Side-chain replacements in a minibinder against Brachyspira CheX

The starting design is a 65-residue minibinder modelled with its fourth strand paired to a strand of the Brachyspira chemotaxis protein CheX and its helix lying across the adjacent surface. All structures and binding outcomes described here are computed, and none is measured.

The target sequence is MFDLDVVNAFSKGTVVILKSYFNSNVGKGSIKIHRNANHVGGVIVFIGINGDLSGRLMFNMSKATAFKLASALNMESITVIDDMFISTIKEFVNMVAGSAINELSTKHIDLDMTPPAILMSDQLSMLERENDQILSICYKTELGEIFMNLIIFNQTPS

The starting binder sequence is MNIILLYEDKNGLKFFLDYEDKELVAKDTNGDIIATEEVDDLDETSEEFKKALKFFIKIVEDNFN

Predicted starting complex, target first:
């Protein structure tokens, strides 16, 4: 079962980071709560979340959207997949997770994050554990659609 | 169609059960789908279903109201 404070912290963190680098509205498209594998294409960047709960934060977007995001974050045109592109997309998820973790600490929920990882393919399926729920939020931006996927693992001993 | 209305909140958000797709569905006042949740149990009287519906309503209201 997802905690609303946790979901809202990551959603707010996503909006805050996107709005810091774009002078445009960030809209919410839809929310999906599901257990099955997501079919994803383009770029996936993800980070592990640990501490008072365990889970994963994952962003998925098209390659075109990822180039636009990387270009905006660096304030220069990035048109090839290179070390700068990769490090910029990884920094994006670091910033979102860091924002959410800082907010949650004020609510006495203490979390840490792992180093991020990135995957790129035109036809990639990302399988989560079949018994875990995935909460997905689509963000509609001038750069394209960016999907935030949050997975909280069921077993956090108290 | 195998879709029934379960609940409408005070802001006009509508919450449905789709028996064919086995999903809870939320629609805004324009009729656009704004959220879905997969459900394992279609029995509206079960505790599992009631918990899923309660959470689904909360997350939708927190994000779209």
């Amino acid at each position: 079962m997802f905690d609303l404070d946790v979901v809202n912290a990551f959603s707010k963190g996503t909006v805050v980071i996107l709005k810091s680098y774009f002078n445009s509205n960030v809209g919410k498209g839809s929310i999906k709560i599901h257990r099955n594998a997501n079919h994803v294409g383009g770029v996936i960047v993800f980070i592990g979340i640990n501490g008072d709960l365990s889970g994963r934060l994952m962003f998925n977007m098209s390659k075109a959207t990822a180039f636009k995001l990387a270009s905006a974050l660096n304030m220069e045109s990035i048109t090839v997949i290179d070390d700068m592109f990769i490090s910029t997309i990884k920094e994006f998820v670091n910033m979102v997770a860091g924002s959410a973790i800082n907010e949650l600490s004020t609510k006495h929920i203490d979390l840490d994050m792992t180093p991020p990882a990135i995957l790129m393919s035109d036809q990639l399926s990302m399988l989560e554990r079949e018994n875990d729920q995935i909460l997905s939020i689509c963000y509609k931006t001038e750069l394209g659609e960016i999907f935030m996927n949050l997975i909280i693992f069921n077993q956090t001993p108290s | 169609m195998n879709i029934i209305l379960l609940y409408e909140d005070k802001n006009g958000l509508k919450f449905f059960l789709d028996y064919e797709d086995k999903e809870l569905v939320a629609k805004d006042t324009n009729g656009d789908i704004i959220a879905t949740e997969e459900v394992d149990d279609l029995d509206e009287t079960s505790e599992e279903f009631k918990k899923a519906l309660k959470f689904f309503i909360k997350i939708v209201e927190d994000n779209f109201n």

Along the binder strand, Ile34, Thr36 and Glu38 pair through backbone hydrogen bonds with target Ile31 and Ile33, whose side chains meet binder Ala35 and Glu37, respectively. In the following loop, Asp40 forms a salt bridge with target Arg35. From the helix, Phe55 covers target Met1, Phe2, Leu4 and Ile33, Lys58 and Ile59 rest on target Leu4, and Asn63 and Phe64 reach target Lys28 and Ile31. Each trial modifies the template, meaning the best design so far.

Following I34W/N63Q, the complex is predicted to be less stable. Trp34 keeps the backbone pairing with target Ile31 but adds no contact, while Gln63 trades a hydrogen bond to target Lys28 for bonds to Asn8 and Ser11. These contacts do not explain the decline.

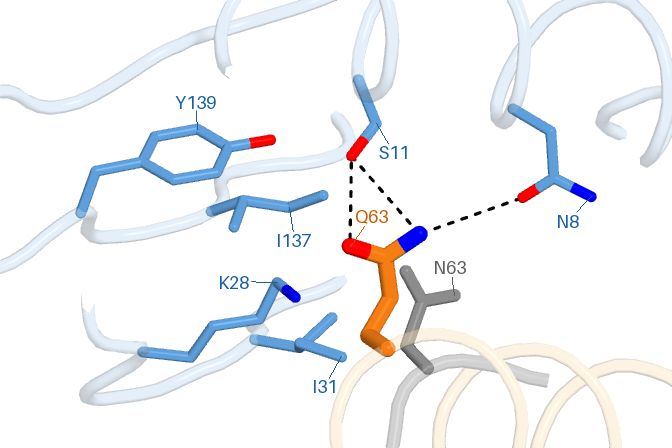
N63Q is shown with the old side chain gray, the new one orange, and target residues including Asn8, Ser11 and Lys28 blue. These views use one predicted model apiece and draw its polar contacts as dashes; only those that persist from model to model count as bonds in the text.

D40A/F64W yields a binder expected to grip the target less firmly than the template. Alanine cannot keep the salt bridge to target Arg35, and the bulkier Trp64 lies against target Lys28 and Gly29, leaving Ile31. Either loss could contribute.

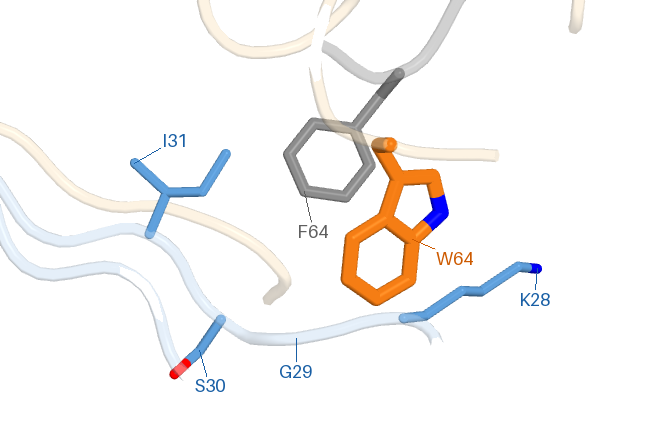
F64W is shown beside target Lys28, Gly29, Ser30 and Ile31.

Judged against the template, the A35W/F55S variant's predicted hold is far looser. No reliable bound arrangement emerges. Tryptophan may crowd the place where Ala35 meets target Ile31, and serine is probably too small and polar to cover the hydrophobic patch beneath Phe55.

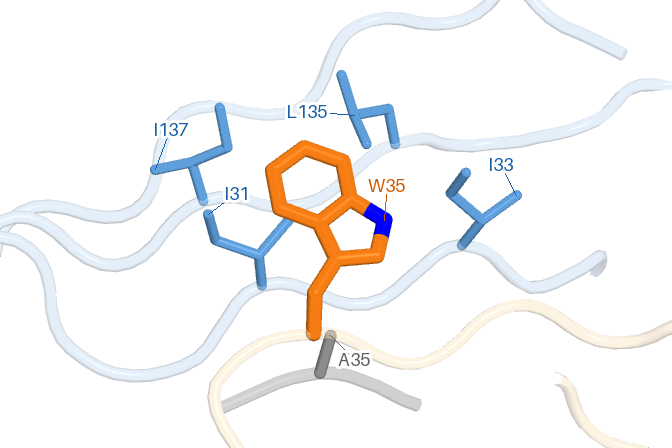
A35W is shown with target Ile31, Ile33, Leu135 and Ile137.

With D40N/I59M/F64D, the modelled complex is less stable. Neutral Asn40 reduces the salt bridge with target Arg35 to a hydrogen bond, and Met59 keeps target Leu4 while exchanging Val7 for Ile31 and Ile33. Asp64 loses the ring's packing against target Lys28 and Ile31, and its charge finds no steady partner in that lysine.

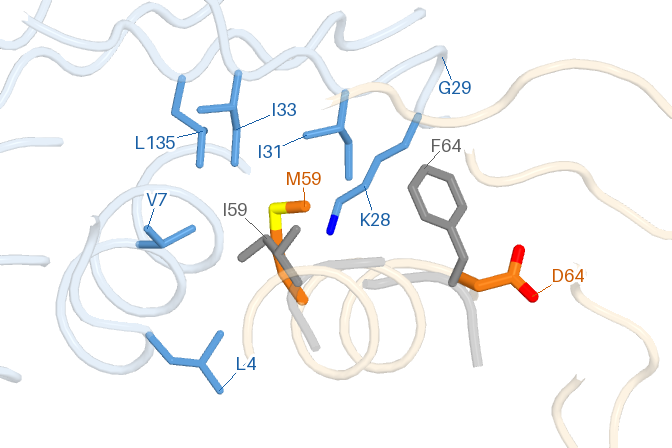
I59M and F64D are shown with target Leu4, Val7, Lys28, Ile31 and Ile33.

I34Q/F55K gives a binder predicted to grip far less firmly. Gln34 preserves the strand pairing, but Lys55 touches only Met1 of the target's hydrophobic patch, and binder Asn63 and Phe64 come away from target Ile31. A charged, flexible chain appears to be a poor substitute for the ring here.

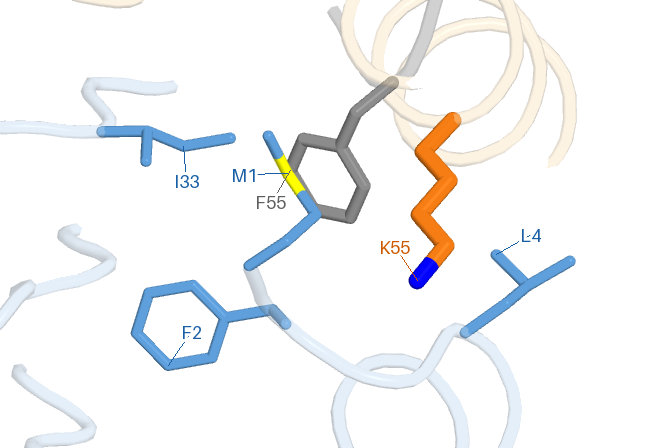
F55K is shown against target Met1, Phe2, Leu4 and Ile33.

The computed hold of the A35N/F56L variant is far looser than the template's, and its position on the target is uncertain. Asparagine would put a larger, polar group beside target Ile31. Binder Phe56, in the helix, only grazes target Ile33, so its replacement might act through the binder's own fold.

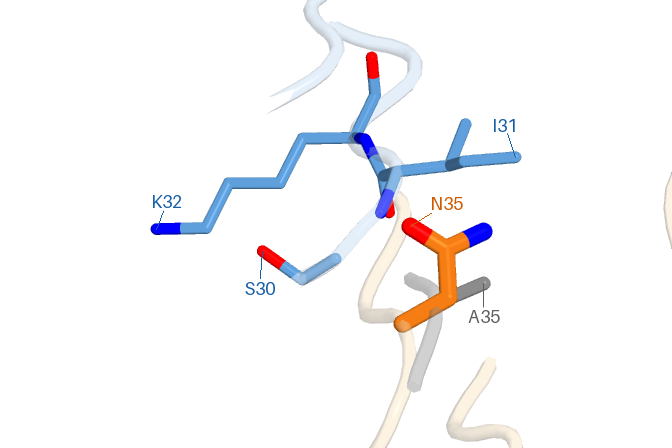
A35N, superimposed on the template's pose, is shown near target Ser30, Ile31 and Lys32.

Following E8T/N63Q, the predicted complex is more stable, and this variant becomes the template. Binder position 8, on the first strand, has no persistent target contact before or after. Gln63, a methylene longer than asparagine, gives up the hydrogen bond to target Lys28 but reaches Asn8 and Ser11 on the target helix while lying against Lys28 and Ile31. That reach plausibly helps, which would implicate I34W in the first trial, although an indirect benefit from E8T cannot be excluded.

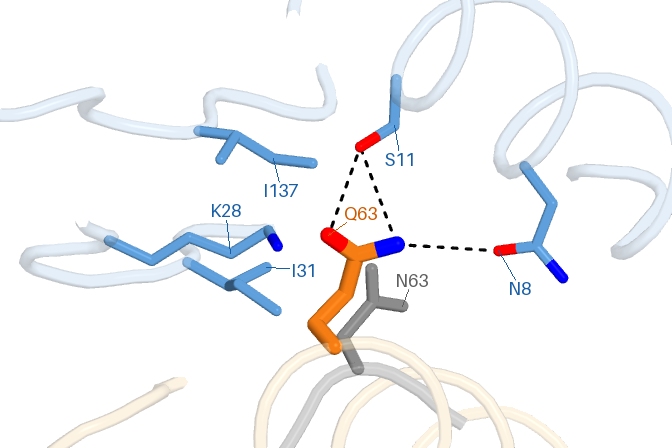
N63Q is shown among target Asn8, Ser11, Lys28, Ile31 and Ile137.

E37F/A52N yields a binder predicted to grip more firmly, and both replacements are carried forward. Phe37 meets target Ile33 as glutamate did, and a nonpolar ring is probably the better partner for that aliphatic side chain. In the helix, Asn52 loses alanine's marginal contact with target Met1. Elsewhere, binder Thr36 gains a hydrogen bond to target His34, and Gln63 picks up target Ile137 while losing its bond to Asn8. The contributions of the two replacements cannot be separated.

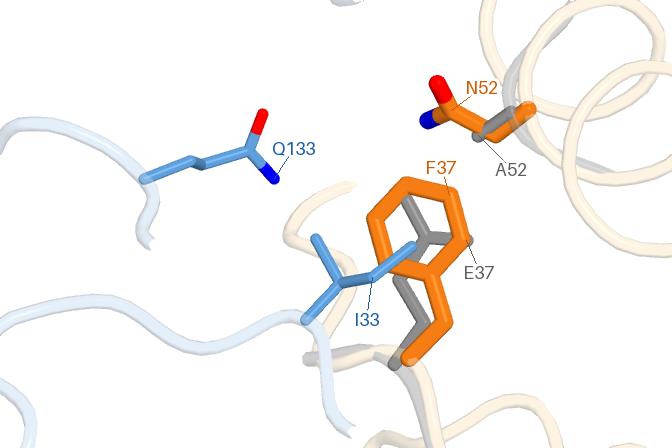
E37F and A52N are shown with target Ile33 and Gln133.

Against this new template, the A35L/D40F variant's modelled hold is far looser. It cannot be placed with confidence, but leucine may be too large beside target Ile31, and phenylalanine has no charge to offer target Arg35.

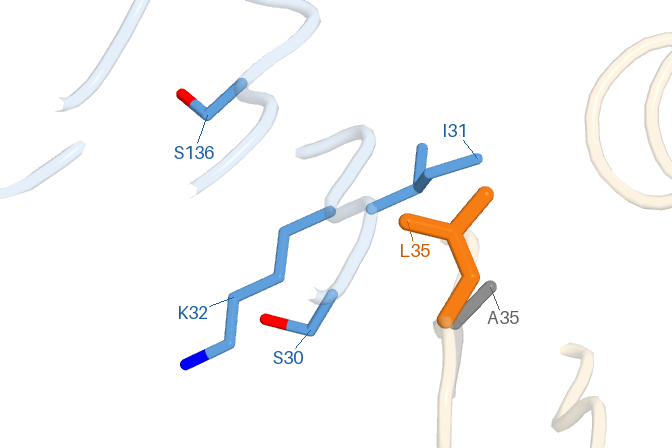
A35L, superimposed on the template's pose, is shown near target Ser30, Ile31, Lys32 and Ser136.

After M1S/I57V/I59L, the computed complex is more stable, and all three replacements enter the template. Binder positions 1 and 57 make no lasting target contact in either form. Leu59 stays on target Leu4 and shifts from Val7 to Ile31, while binder Lys51 gains target Met1. Gln63 adds hydrogen bonds to target Asn8 and Lys28 but leaves Ile137, and Phe64 loses a contact with target Gly29. Leucine's branching may fit better between the target's helix and strand, though the other replacements could help indirectly.

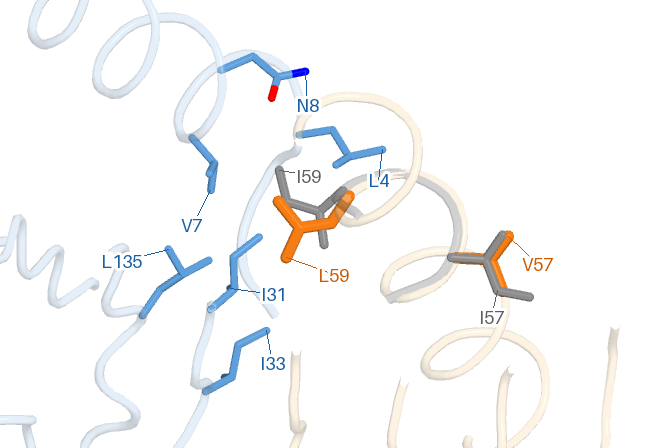
I59L and I57V are shown with target Leu4, Val7, Asn8 and Ile31.

A35V/T36A produces a binder expected to grip far less firmly. Val35 still touches target Ile31 and Ala36 keeps the backbone pairing, but the hydrogen bond to target His34 disappears, as does that from binder Glu38 to the backbone of target Arg35. Added bulk at position 35 and the removal of the hydroxyl at 36 may both disturb the paired edge.

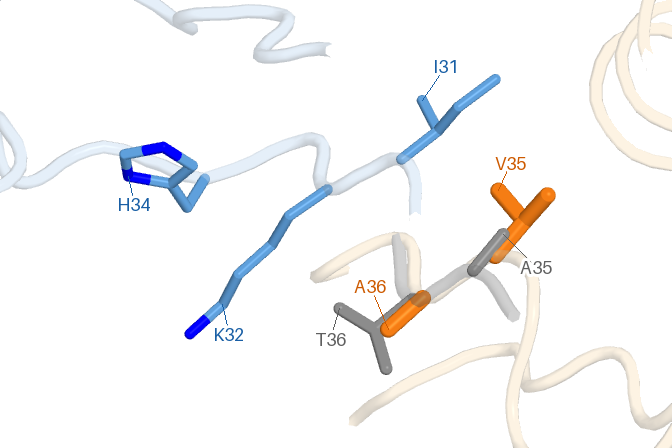
T36A and A35V are shown opposite target Ile31, Lys32 and His34.

Relative to the template, the D40G/Q63L variant's predicted hold is looser. Gly40 has no side chain with which to engage target Arg35. Leu63 still lies against target Lys28 and Ile31 and adds Ile137, but the hydrogen bonds that glutamine made to Asn8, Ser11 and Lys28 are gone. The extra nonpolar contact seems insufficient to offset the polar interactions lost at the two positions.

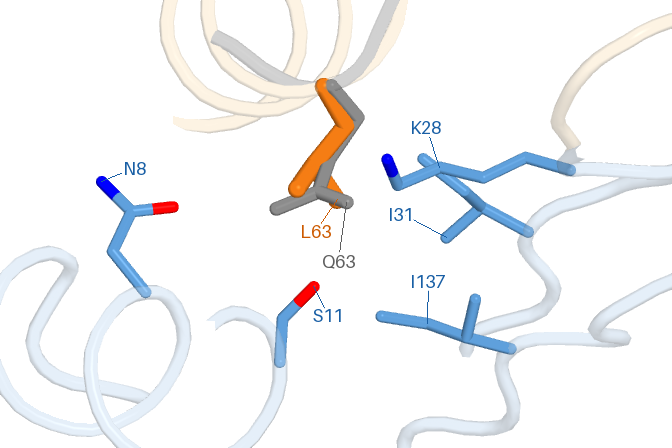
Q63L is shown among target Asn8, Ser11, Lys28, Ile31 and Ile137.

Following A35Q/E38D/F64L, the modelled complex is far less stable. Its geometry is too uncertain for new contacts to be assigned. In the template, Glu38 pairs with target Ile33, rests against His34 and hydrogen bonds to the backbone of Arg35, which the shorter aspartate might not reach. Glutamine again enlarges position 35, and Leu64 would offer target Lys28 and Ile31 less surface than the ring does.

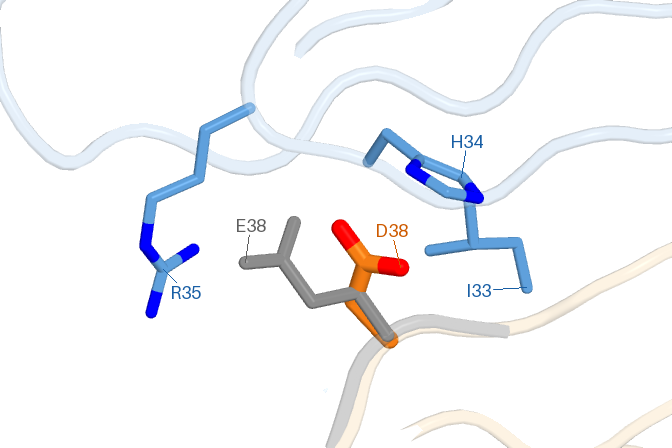
E38D, superimposed on the template's pose, is shown near target Ile33, His34 and Arg35.

E23I/A35V/F55S yields a binder predicted to grip far less firmly than the template. Ile23, on the third strand, loses glutamate's hydrogen bond to target His34, and Val35 remains against target Ile31. Ser55 keeps target Met1 but releases Phe2 and Leu4. Binder Phe37 and Leu59 take over from Lys51 on target Met1, apparently without compensating.

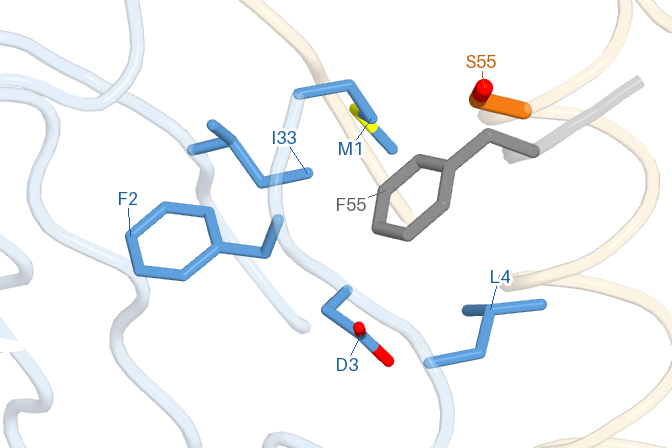
F55S is shown with target Met1, Phe2, Leu4 and Ile33.

Judged against the template, the I34L/F37I variant's computed hold is far looser. Leu34 retains the backbone bond to target Ile31, Ile37 still meets target Ile33, and binder Phe55 even regains a contact with that residue, so the contacts do not account for the drop. Isoleucine may cover target Ile33 less well than a flat ring, and losing the beta branch at position 34 could weaken the binder strand.

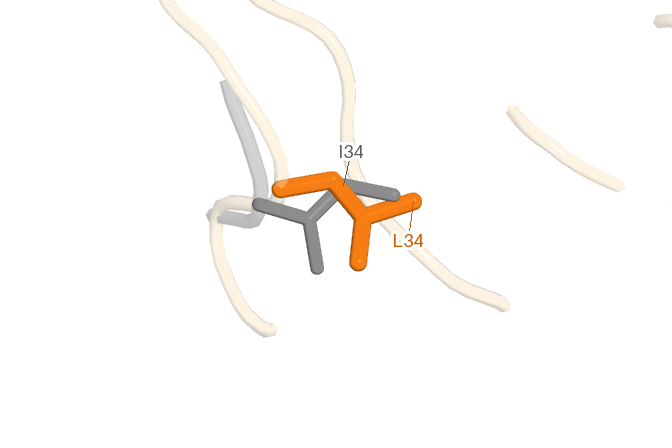
I34L is shown with no target residue near enough to be drawn.

With A35I/T36V, the complex is expected to be far less stable, and no dependable binding mode is found. Valine resembles threonine in shape but lacks the hydroxyl that can bond to target His34. Both new residues generally suit strands, which suggests that crowding at position 35 or the missing hydroxyl matters more here than strand preference.

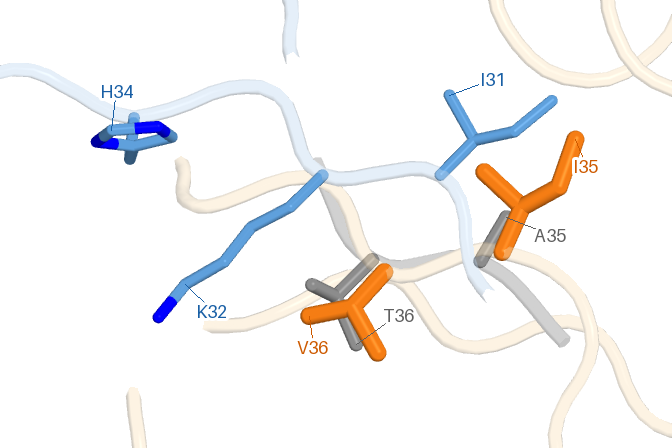
T36V and A35I, superimposed on the template's pose, are shown opposite target Ile31, Lys32 and His34.

T36Y/Q63S gives a binder predicted to grip less firmly. Tyr36 maintains the pairing with target Ile31 and Ile33 but not the hydrogen bond to His34. Ser63 only brushes target Lys28 and Ile31 and makes none of glutamine's hydrogen bonds. Although both new side chains carry a hydroxyl, tyrosine is probably too long and serine too short to place it usefully.

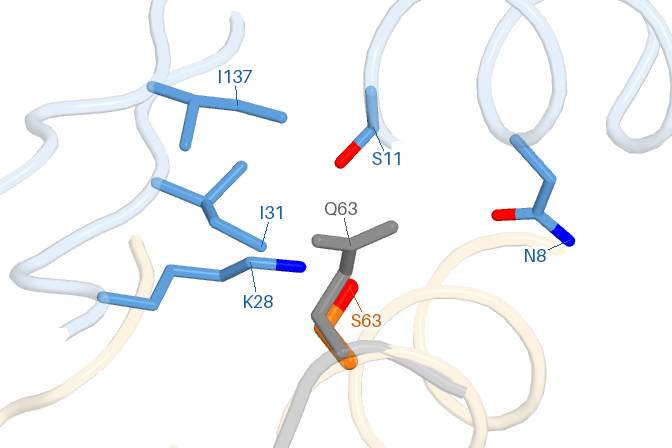
Q63S is shown with target Asn8, Ser11, Lys28, Ile31 and Ile137.

The modelled hold of the F55M/D62S/Q63E variant is looser than the template's. Met55 keeps target Leu4 but loses Met1 and Phe2, suggesting that a slender hydrophobic chain cannot span the patch. Ser62 preserves aspartate's hydrogen bond to target Asn8 without the accompanying packing. Glu63 forms a salt bridge with target Lys28 and still bonds to Ser11, but no longer to Asn8. Any benefit from the new charge pair appears to be outweighed.

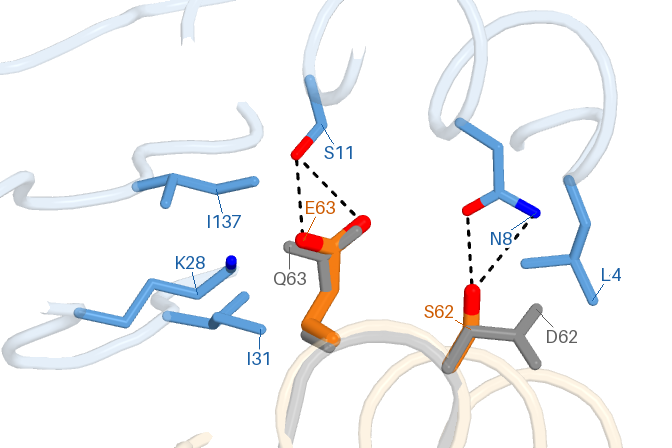
Q63E and D62S are shown with target Leu4, Asn8, Ser11, Lys28 and Ile31.

The best design overall is the template established in the tenth trial, which carries M1S/E8T/E37F/A52N/I57V/I59L/N63Q. It is predicted to bind far better than the starting design, and its interface is modelled with confidence.

The final binder sequence is SNIILLYTDKNGLKFFLDYEDKELVAKDTNGDIIATFEVDDLDETSEEFKKNLKFFVKLVEDQFN

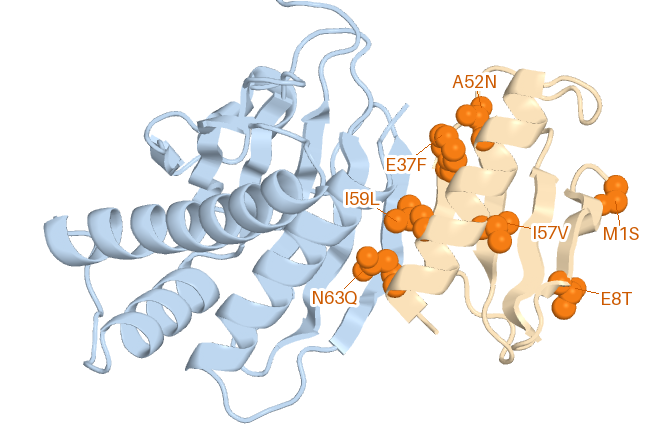
The final complex is shown with the target pale blue, the binder pale orange, and side chains that differ from the start as orange spheres.

Against this target, the predictions favor a strand paired through binder positions 34, 36 and 38 to target Ile31 and Ile33, with isoleucine at 34, a small alanine at 35 and an aromatic ring at 37. Polar side chains secure one end of this strand, with binder Glu23, Thr36 and Glu38 around target His34 and a negative charge at 40 opposite target Arg35. On the binder helix, the predictions favor phenylalanine at 55 over target Met1, Phe2 and Leu4, leucine at 59 between target Leu4 and Ile31, and phenylalanine at 64 against target Lys28 and Ile31. Position 63 appears to need a polar side chain long enough to reach target Asn8, Ser11 and Lys28, as glutamine does.

Because every trial combines replacements, these preferences are inferred from patterns across variants. The clearest is to avoid enlarging Ala35, since every variant that does so is predicted to bind far more weakly, whatever the new side chain's chemistry. The predictions also weigh against replacing Phe55 or Phe64, removing the charge of Asp40, and making position 63 short or nonpolar.